Redesigning a minibinder against an 8-oxo-dGTP diphosphatase

The binder covers a loop-rich surface of 8-oxo-dGTP diphosphatase from a Planctomycetota bacterium. This surface includes a basic stretch near the N-terminus, a loop bearing a phenylalanine, and a strand with adjacent glutamates. All structures and outcomes here are computed, and none comes from an experiment.

Target sequence: MSTDFNSKDPNRQPHRDRGRHAVVGILYEEGQFLVIRRSQFVSAPGLICFPGGGIEPGEDFPTAVKRELVEELDLRVEVRGHLWTSQTRWGTRLEWLYCERLKGSEPRPNFQEVEEFHWMSVPLLEARKDLLGSMPEFLASFRSGDFRAHFESD

Starting minibinder, 91 residues: QDLGFEVKLPKAKEGEEEVVIKNSEDLELEISKYSDNPNGLVKFAARLIRAAVEDDDKVDKLVKKLAGLYGSEDKEKVFKVAKKMIKEVLQ

Predicted structure:
Amino acid sequence: MSTDFNSKDPNRQPHRDRGRHAVVGILYEEGQFLVIRRSQFVSAPGLICFPGGGIEPGEDFPTAVKRELVEELDLRVEVRGHLWTSQTRWGTRLEWLYCERLKGSEPRPNFQEVEEFHWMSVPLLEARKDLLGSMPEFLASFRSGDFRAHFESD
Amino acid sequence: QDLGFEVKLPKAKEGEEEVVIKNSEDLELEISKYSDNPNGLVKFAARLIRAAVEDDDKVDKLVKKLAGLYGSEDKEKVFKVAKKMIKEVLQ
């Protein structure tokens, strides 16, 4: 998996980011996921993705996702669980964490990293052509009920 | 003034038109669209650099510099620096 399929691939990761370990923050409210549009200053620019980012040395997953949500959206959350682990075709290992917003915390994009945020239902997300490549597999697993216990326990 | 190659920029988001730069005249016309929009020029520059430059480390350095210009109130500096970076990349 070290060979690029397309040098202009919008999902392409820079070589220095390949083989890294990252977290993904999943917030789900009223049938909708919190998603962002990536800025033009980050990799995979302009694509829709879930918020998240690289894990720093010595950092556990909840700490990493909380830090990234603050950096990207000034958003404070409680981490409720680990949903799954996946790997991108570029070798990045993704840890998917279920998060809930702290009372009164609202997304405010850091425009150097995040251009927009949206709350979107699964059908609206699945109809899009500009999703980051890791999202379709997650959405399919969500629709099949693979994570239901996490989202229904309340 | 001929760039010597064609640069095709991916859409910034769904619904936007694809931009193709074939020569210096195309480039100047595209830059001119941002005459009152320095942040737009900075974003255009980032898109152009990603399309035109293969070296990941060079892209990272240039895009980081552009990110530092985003939101600056010094419009003349933003235009000057972004235009210089665009033209240097396409030499």
């Amino acid at each position: 998996m070290s060979t690029d399929f397309n040098s202009k691939d919008p999902n392409r990761q820079p070589h220095r980011d390949r083989g890294r370990h990252a977290v993904v923050g999943i917030l789900y409210e009223e049938g909708q996921f919190l998603v962002i549009r990536r800025s033009q200053f980050v990799s995979a620019p302009g694509l829709i993705c879930f918020p998240g980012g690289g894990i720093e040395p010595g950092e556990d997953f909840p700490t990493a996702v909380k830090r990234e949500l603050v950096e990207e959206l000034d958003l404070r959350v409680e981490v409720r669980g680990h949903l799954w682990t996946s790997q991108t075709r570029w070798g990045t290992r993704l840890e998917w964490l279920y998060c809930e917003r702290l009372k009164g915390s609202e997304p405010r994009p850091n425009f150097q990293e995040v251009e927009e945020f949206h709350w979107m239902s699964v059908p609206l997300l699945e109809a899009r052509k500009d999703l980051l490549g890791s999202m379709p597999e997650f959405l399919a697993s969500f629709r099949s009920g693979d994570f239901r216990a996490h989202f229904e326990s309340d | 003034q001929d760039l010597g190659f064609e640069v095709k920029l991916p859409k910034a988001k769904e619904g936007e038109e694809e931009v193709v730069i074939k020569n210096s005249e195309d480039l100047e016309l595209e830059i001119s669209k941002y005459s009152d929009n320095p942040n737009g020029l900075v974003k255009f520059a980032a898109r152009l650099i990603r399309a035109a430059v293969e070296d990941d480390d060079k892209v990272d350095k240039l895009v980081k510099k552009l990110a530092g210009l985003y939101g600056s109130e010094d419009k003349e500096k933003v235009f000057k620096v972004a235009k210089k970076m665009i033209k240097e990349v396409l030499q």

Each trial mutates the reference, meaning the best binder so far, and is compared with it.

Problem: Trial 1 makes R50H in the binder's helix 2. What happens?

Solution: The mutation is predicted to be beneficial and enters the reference. Like arginine, His50 hydrogen-bonds to the target's backbone at Gln40 and Val42 and rests against Pro45. Elsewhere, binder Leu66 reaches target Phe41, while binder Lys43 stops packing on Gln40. The compact ring may serve this site with less flexibility and less positive charge.

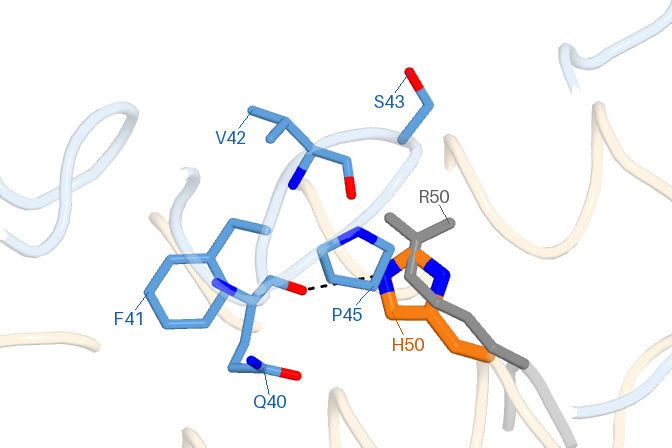
R50H near target Gln40, Val42 and Pro45, with the old side chain gray, the new one orange and target residues blue. Only one of the repeated predictions is pictured each time, with dashes for its possible hydrogen bonds; the text counts only contacts that most of the models share.

Problem: Trial 2 combines P10V/A52G/V63T, in a loop, helix 2 and helix 3. How does it fare?

Solution: The set is predicted to be neutral and is not kept. Thr63 retains valine's packing on target Phe41 and adds a hydrogen bond to its backbone. Val10 and Gly52 only graze the target's Asn6 and Phe5. The extra bond brings no net gain in this combination.

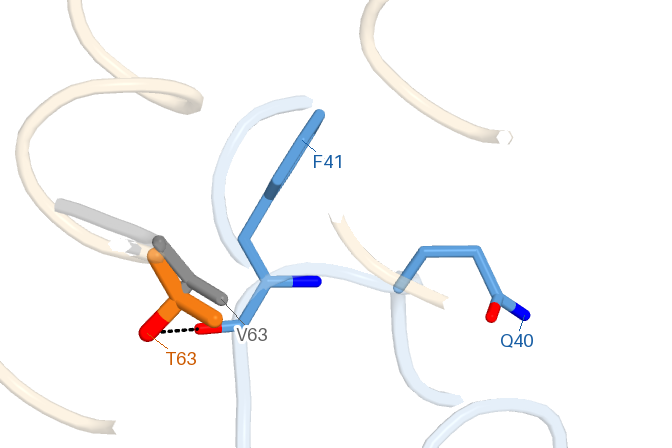
V63T beside target Gln40 and Phe41.

Problem: What follows from V53R, between helices 2 and 3, in trial 3?

Solution: The modelled interface deteriorates sharply, and no reliable binding position emerges. Val53 has no lasting target contact in this reference, so lost contacts offer no explanation. A long, positive side chain may be unwelcome near the target's basic N-terminal stretch.

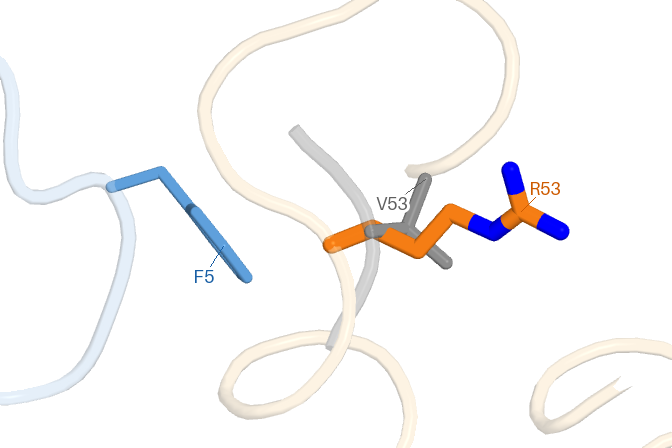
V53R near target Phe5, with the variant laid onto the earlier design's pose.

Problem: Trial 4 introduces A12Y in the loop near the binder's N-terminus. What is the effect?

Solution: Predicted binding is stronger, and Tyr12 joins His50 in the reference. Alanine only brushes the target's Arg37, Gln40 and Gly46. Tyr12 packs against Arg37 and Glu115, hydrogen-bonds to Glu115 and makes a backbone hydrogen bond with Arg37. Binder Lys13 also gains a salt bridge to Glu115. A broad ring with a polar tip seems to suit these long, charged side chains.

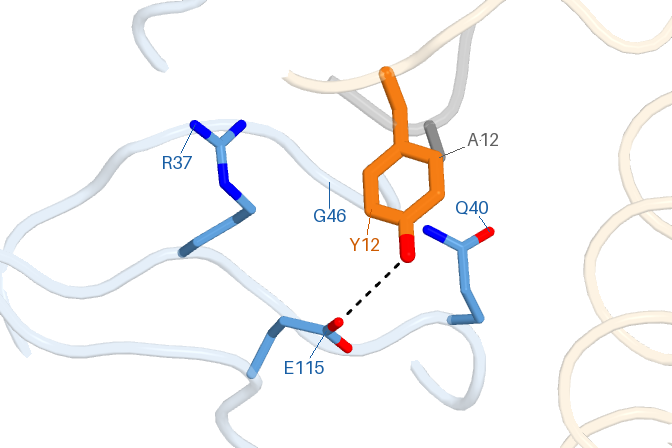
A12Y among target Arg37, Gln40, Gly46 and Glu115.

Problem: Trial 5 reverses a charge in helix 3 with K64E. What results?

Solution: This is computed to be unfavorable. Lys64 sits near the like-charged target Arg16, but Glu64 finds no steady partner. Binder Asp56 also stops packing on target Arg12, and binder Asp57 loses its hydrogen bond to the target's His15 backbone. These losses may outweigh the relief from repulsion.

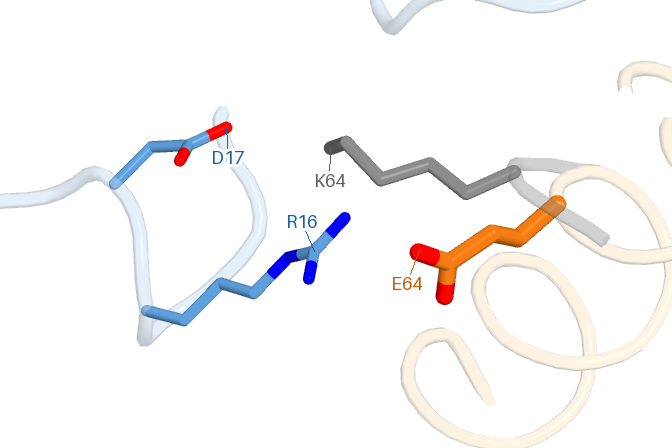
K64E near target Arg16 and Asp17.

Problem: Does D56E, in helix 3, change anything in trial 6?

Solution: The mutation is predicted to be neutral, so Asp56 stays. Both acids pack on the target's Arg12 and Pro14 and form a salt bridge with Arg12. The longer glutamate also reaches target Lys8, without evident benefit.

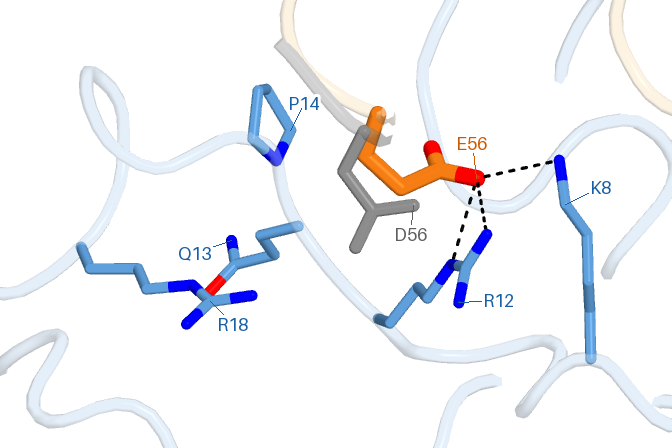
D56E beside target Lys8, Arg12 and Pro14.

Problem: Trial 7 returns to position 64 with K64D. How does it compare?

Solution: Predicted binding is essentially unchanged, and the reference stands. Asp64 replaces the repulsive lysine but hardly reaches target Arg16. The binder shifts: its Glu14 pairs with target Arg37, while its Tyr12 and Lys13 lose contacts with that residue and its Lys11 approaches positive charges. Gains and losses appear to cancel.

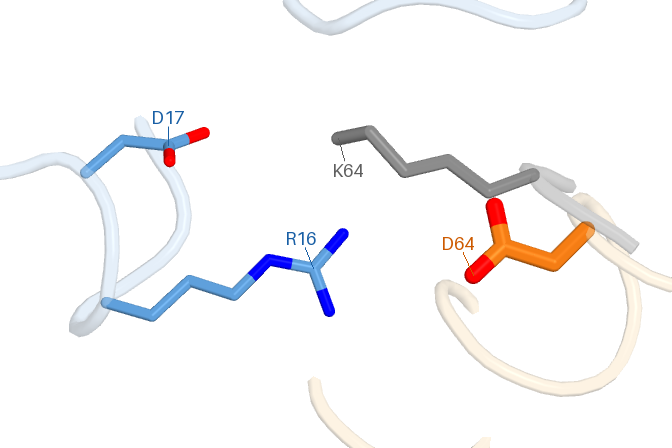
K64D near target Arg16 and Asp17.

Problem: Trial 8 applies H50R/D55V/D60W across helices 2 and 3 and their connecting loop. What happens?

Solution: The set is predicted to destabilize the complex greatly. Arg50 lacks histidine's hydrogen bonds with target Lys8 and the Val42 backbone. Trp60 trades aspartate's contacts with target Pro14 and Arg16 for packing on Val42 and Ser43, while position 55 remains out of contact. The binder shifts as well. Trial 1 suggests the return to arginine contributes, but the blame cannot be apportioned.

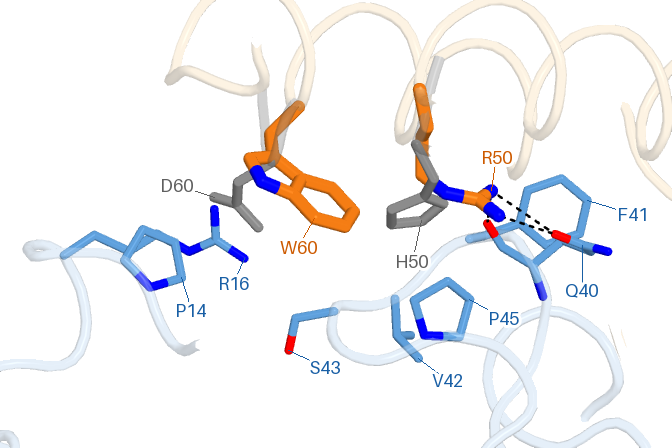
H50R/D60W near target Pro14, Arg16, Gln40, Val42 and Ser43.

Problem: What does A46Y, in helix 2, do in trial 9?

Solution: It is predicted to be strongly deleterious. Ala46 lies against the target's Gln40 and Phe41, whereas the tyrosine variant cannot be placed with confidence. There is probably no room for a ring here.

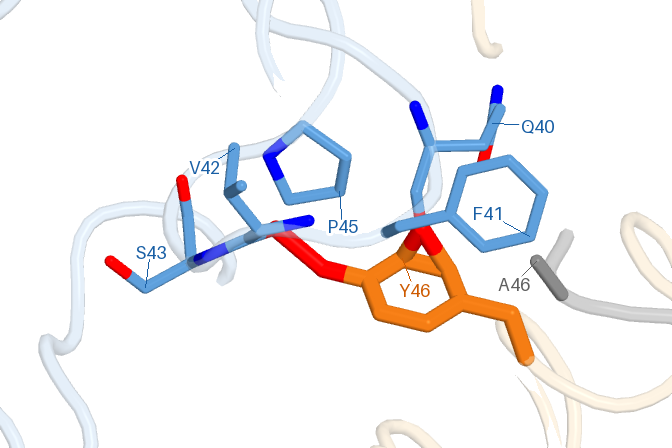
A46Y beside target Gln40 and Phe41.

Problem: Trial 10 places V59W in helix 3. How does the complex respond?

Solution: Predicted binding is much weaker. Unlike valine, Trp59 reaches the target, packing on Pro14, Val42 and Ser43. However, binder Tyr12 loses its backbone bond with target Arg37, binder Lys13 its bridge to Glu115, and binder Lys43 its packing on Phe41. The added bulk may disturb the fit across the interface.

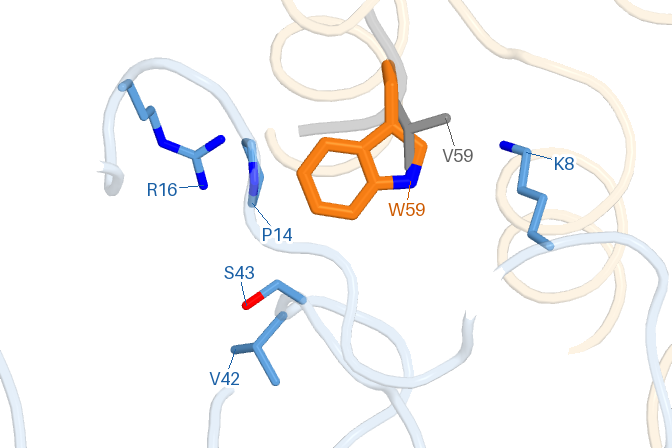
V59W beside target Pro14, Val42 and Ser43.

Problem: Trial 11 tests L66W, further along helix 3. What is the outcome?

Solution: The modelled interface deteriorates. Leu66 packs on target Phe41, but Trp66 makes no steady contact, and binder Tyr12 loses its hydrogen bond to target Glu115. The large, flat ring apparently cannot take leucine's place.

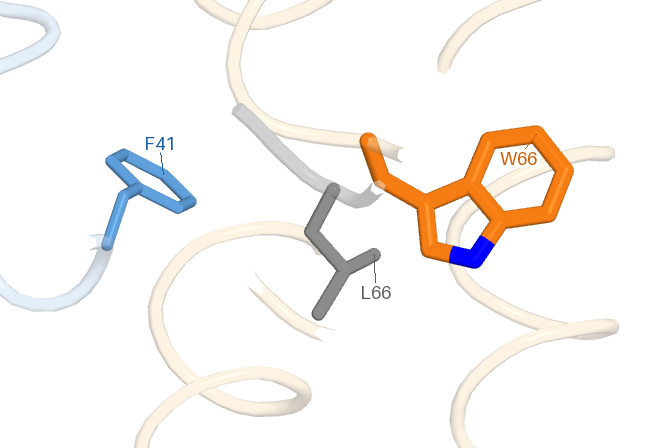
L66W near target Phe41.

Problem: Trial 12 combines K13E/A52L/K58V, in a loop, helix 2 and helix 3. What follows?

Solution: The combination is computed to be highly unfavorable. Lys13 packs on target Arg37 and forms salt bridges with Glu115 and Glu116, whereas Glu13 confronts those acids with its own negative charge. Leu52 loses alanine's contact with target Phe5, and position 58 touches nothing steadily either way. Charge reversal is a likely cause, though it is not tested alone.

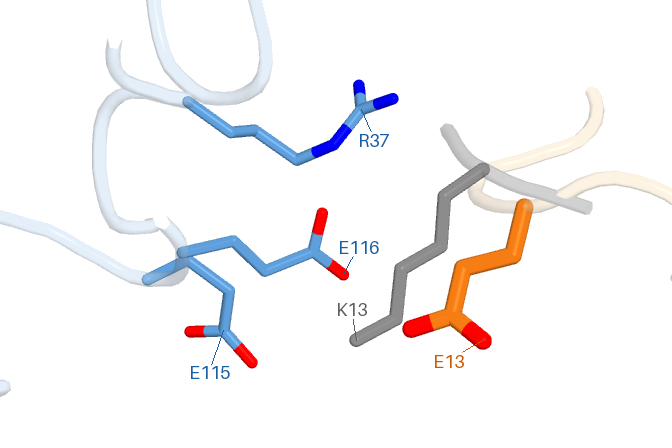
K13E near target Arg37, Glu115 and Glu116.

Problem: How does the binder fare with the loop mutations F5Y/Y12R/V53L in trial 13?

Solution: The modelled interface deteriorates markedly. The binder's new Arg12 only skims target Arg37, giving up tyrosine's packing and hydrogen bonds, and binder Lys13 loses its salt bridges. Binder position 5 stays out of contact, and Leu53 keeps valine's backbone bond with target Lys8. Together with trial 4, this suggests that losing Tyr12 matters, although the other mutations may contribute.

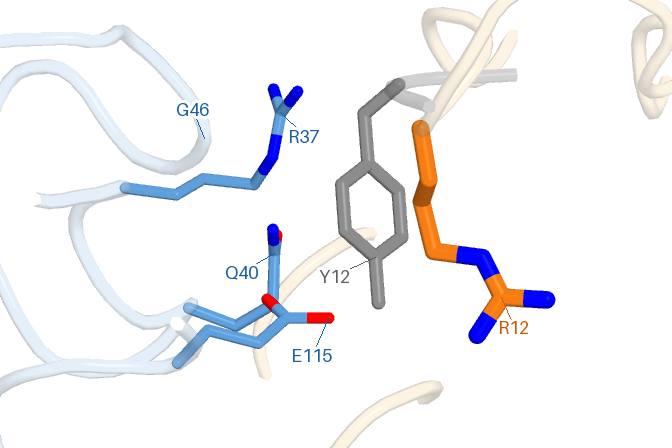
Y12R near target Arg37 and Glu115.

Problem: Trial 14 makes E6A near the N-terminus and K43E/A51S in helix 2. What is the result?

Solution: The set is predicted to be deleterious. Glu43 still packs on target Phe41 but forfeits lysine's salt bridge to Glu115. Positions 6 and 51 make only glancing contacts before and after. The lost bridge is a plausible cause, though binder Asp56 and Asp57 also lose contacts.

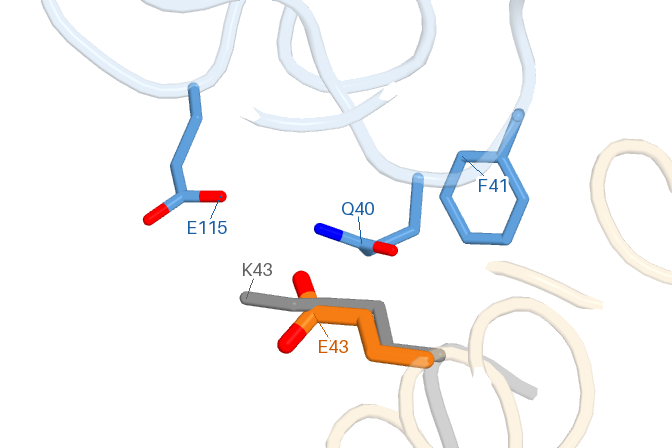
K43E near target Phe41 and Glu115.

Problem: Trial 15 revisits helix 2 with A46I. What happens?

Solution: Predicted binding is far weaker, with no dependable placement of the binder. Branched isoleucine, like tyrosine, seems too large for the space alanine occupies against the target's Gln40 and Phe41.

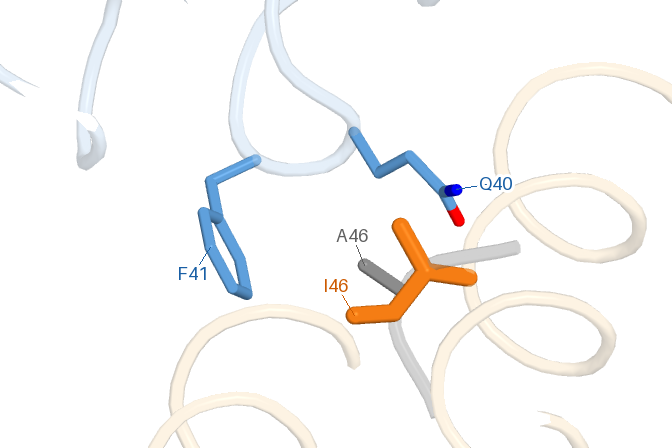
A46I beside target Gln40 and Phe41.

Problem: Trial 16 alters helix 3 with D60I/K64E/G68I. How does it compare?

Solution: The set is predicted to stabilize the complex and becomes the reference. Ile60 gives up aspartate's salt bridge to target Arg16 but packs on Pro14, Arg16 and Ser43. Glu64 takes over that bridge, replacing lysine's repulsion, and Ile68 lightly touches target Gln112. Since K64E alone is unfavorable, context matters: removing Asp60 may free Arg16 to pair with Glu64. No single mutation can be credited.

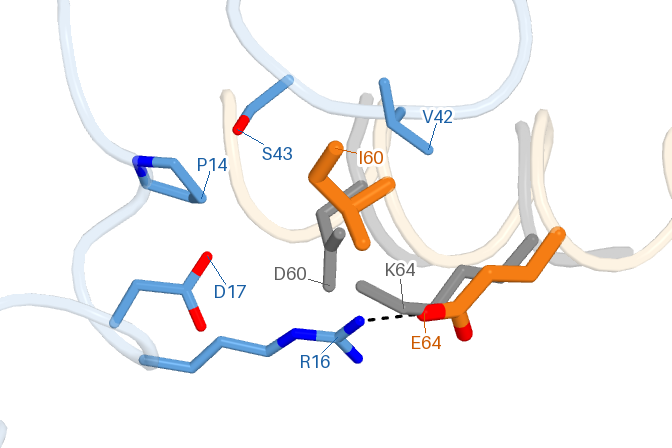
D60I/K64E near target Pro14, Arg16 and Ser43.

Problem: What does L66F do to helix 3's interface in trial 17?

Solution: It is computed to be strongly unfavorable. Leucine's packing on target Phe41 dwindles to a slight touch, and a new contact between binder Tyr12 and target Gly46 does not compensate. As with tryptophan, an aromatic shape seems to fit poorly.

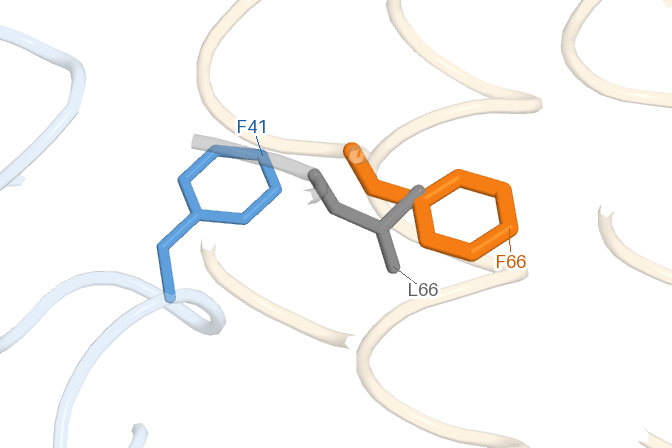
L66F near target Phe41.

Problem: Trial 18 combines V42A/R47K in helix 2 with F79Q in helix 4. What results?

Solution: The set is predicted to destabilize the complex severely, leaving no trustworthy pose. In the reference, binder Val42 packs on target Phe41 and binder Arg47 on target Gln40. Phe79 has no steady target contact but may support the binder's fold. Either lost packing or a disturbed fold could be responsible.

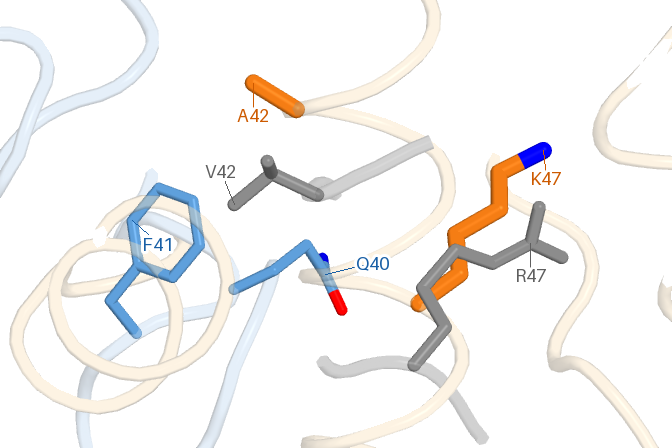
V42A/R47K near target Gln40 and Phe41, with the variant laid onto the earlier design's pose.

The best design overall comes from trial 16 and carries A12Y/R50H/D60I/K64E/G68I. Its interface is modelled with confidence, and its predicted binding is much stronger than the starting design's.

Final sequence: QDLGFEVKLPKYKEGEEEVVIKNSEDLELEISKYSDNPNGLVKFAARLIHAAVEDDDKVIKLVEKLAILYGSEDKEKVFKVAKKMIKEVLQ

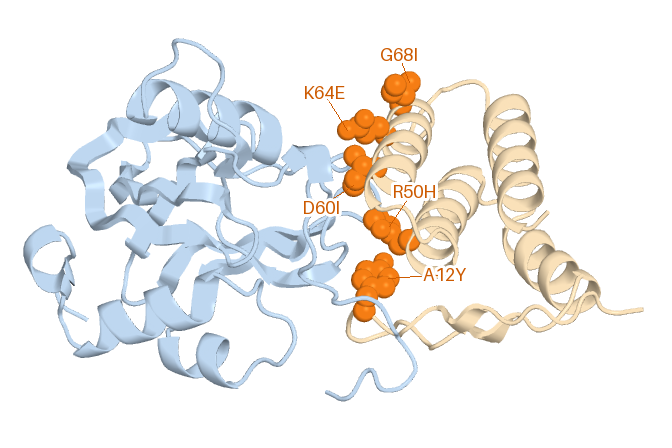
The whole final complex, with the target pale blue, the binder pale orange and side chains that differ from the start as orange spheres.

The predictions favor a close fit around the target's Gln40 and Phe41, supplied by binder Val42, Ala46, Arg47, Val63, Leu66, Ala67 and Tyr70. Position 46 does best small, and position 66 prefers leucine to the aromatics tried. Histidine is favored over arginine at binder position 50, bonding to the backbone of the same target loop.

At the target's Arg37, Glu115 and Glu116, the predictions favor binder Tyr12, supported by the positive Lys13 and Lys43. Along the target's basic stretch, they favor an acid at binder position 56 and, when introduced together with Ile68, hydrophobic Ile60 and acidic Glu64 against Arg16.

They disfavor bulk at binder position 46, arginine at 53, tryptophan at 59 and aromatics at 66. Acids at 13 or 43, facing the target's glutamates, also look best avoided, though that evidence comes from combined mutations. An added contact is not enough for a predicted gain, because the rest of the interface must hold too.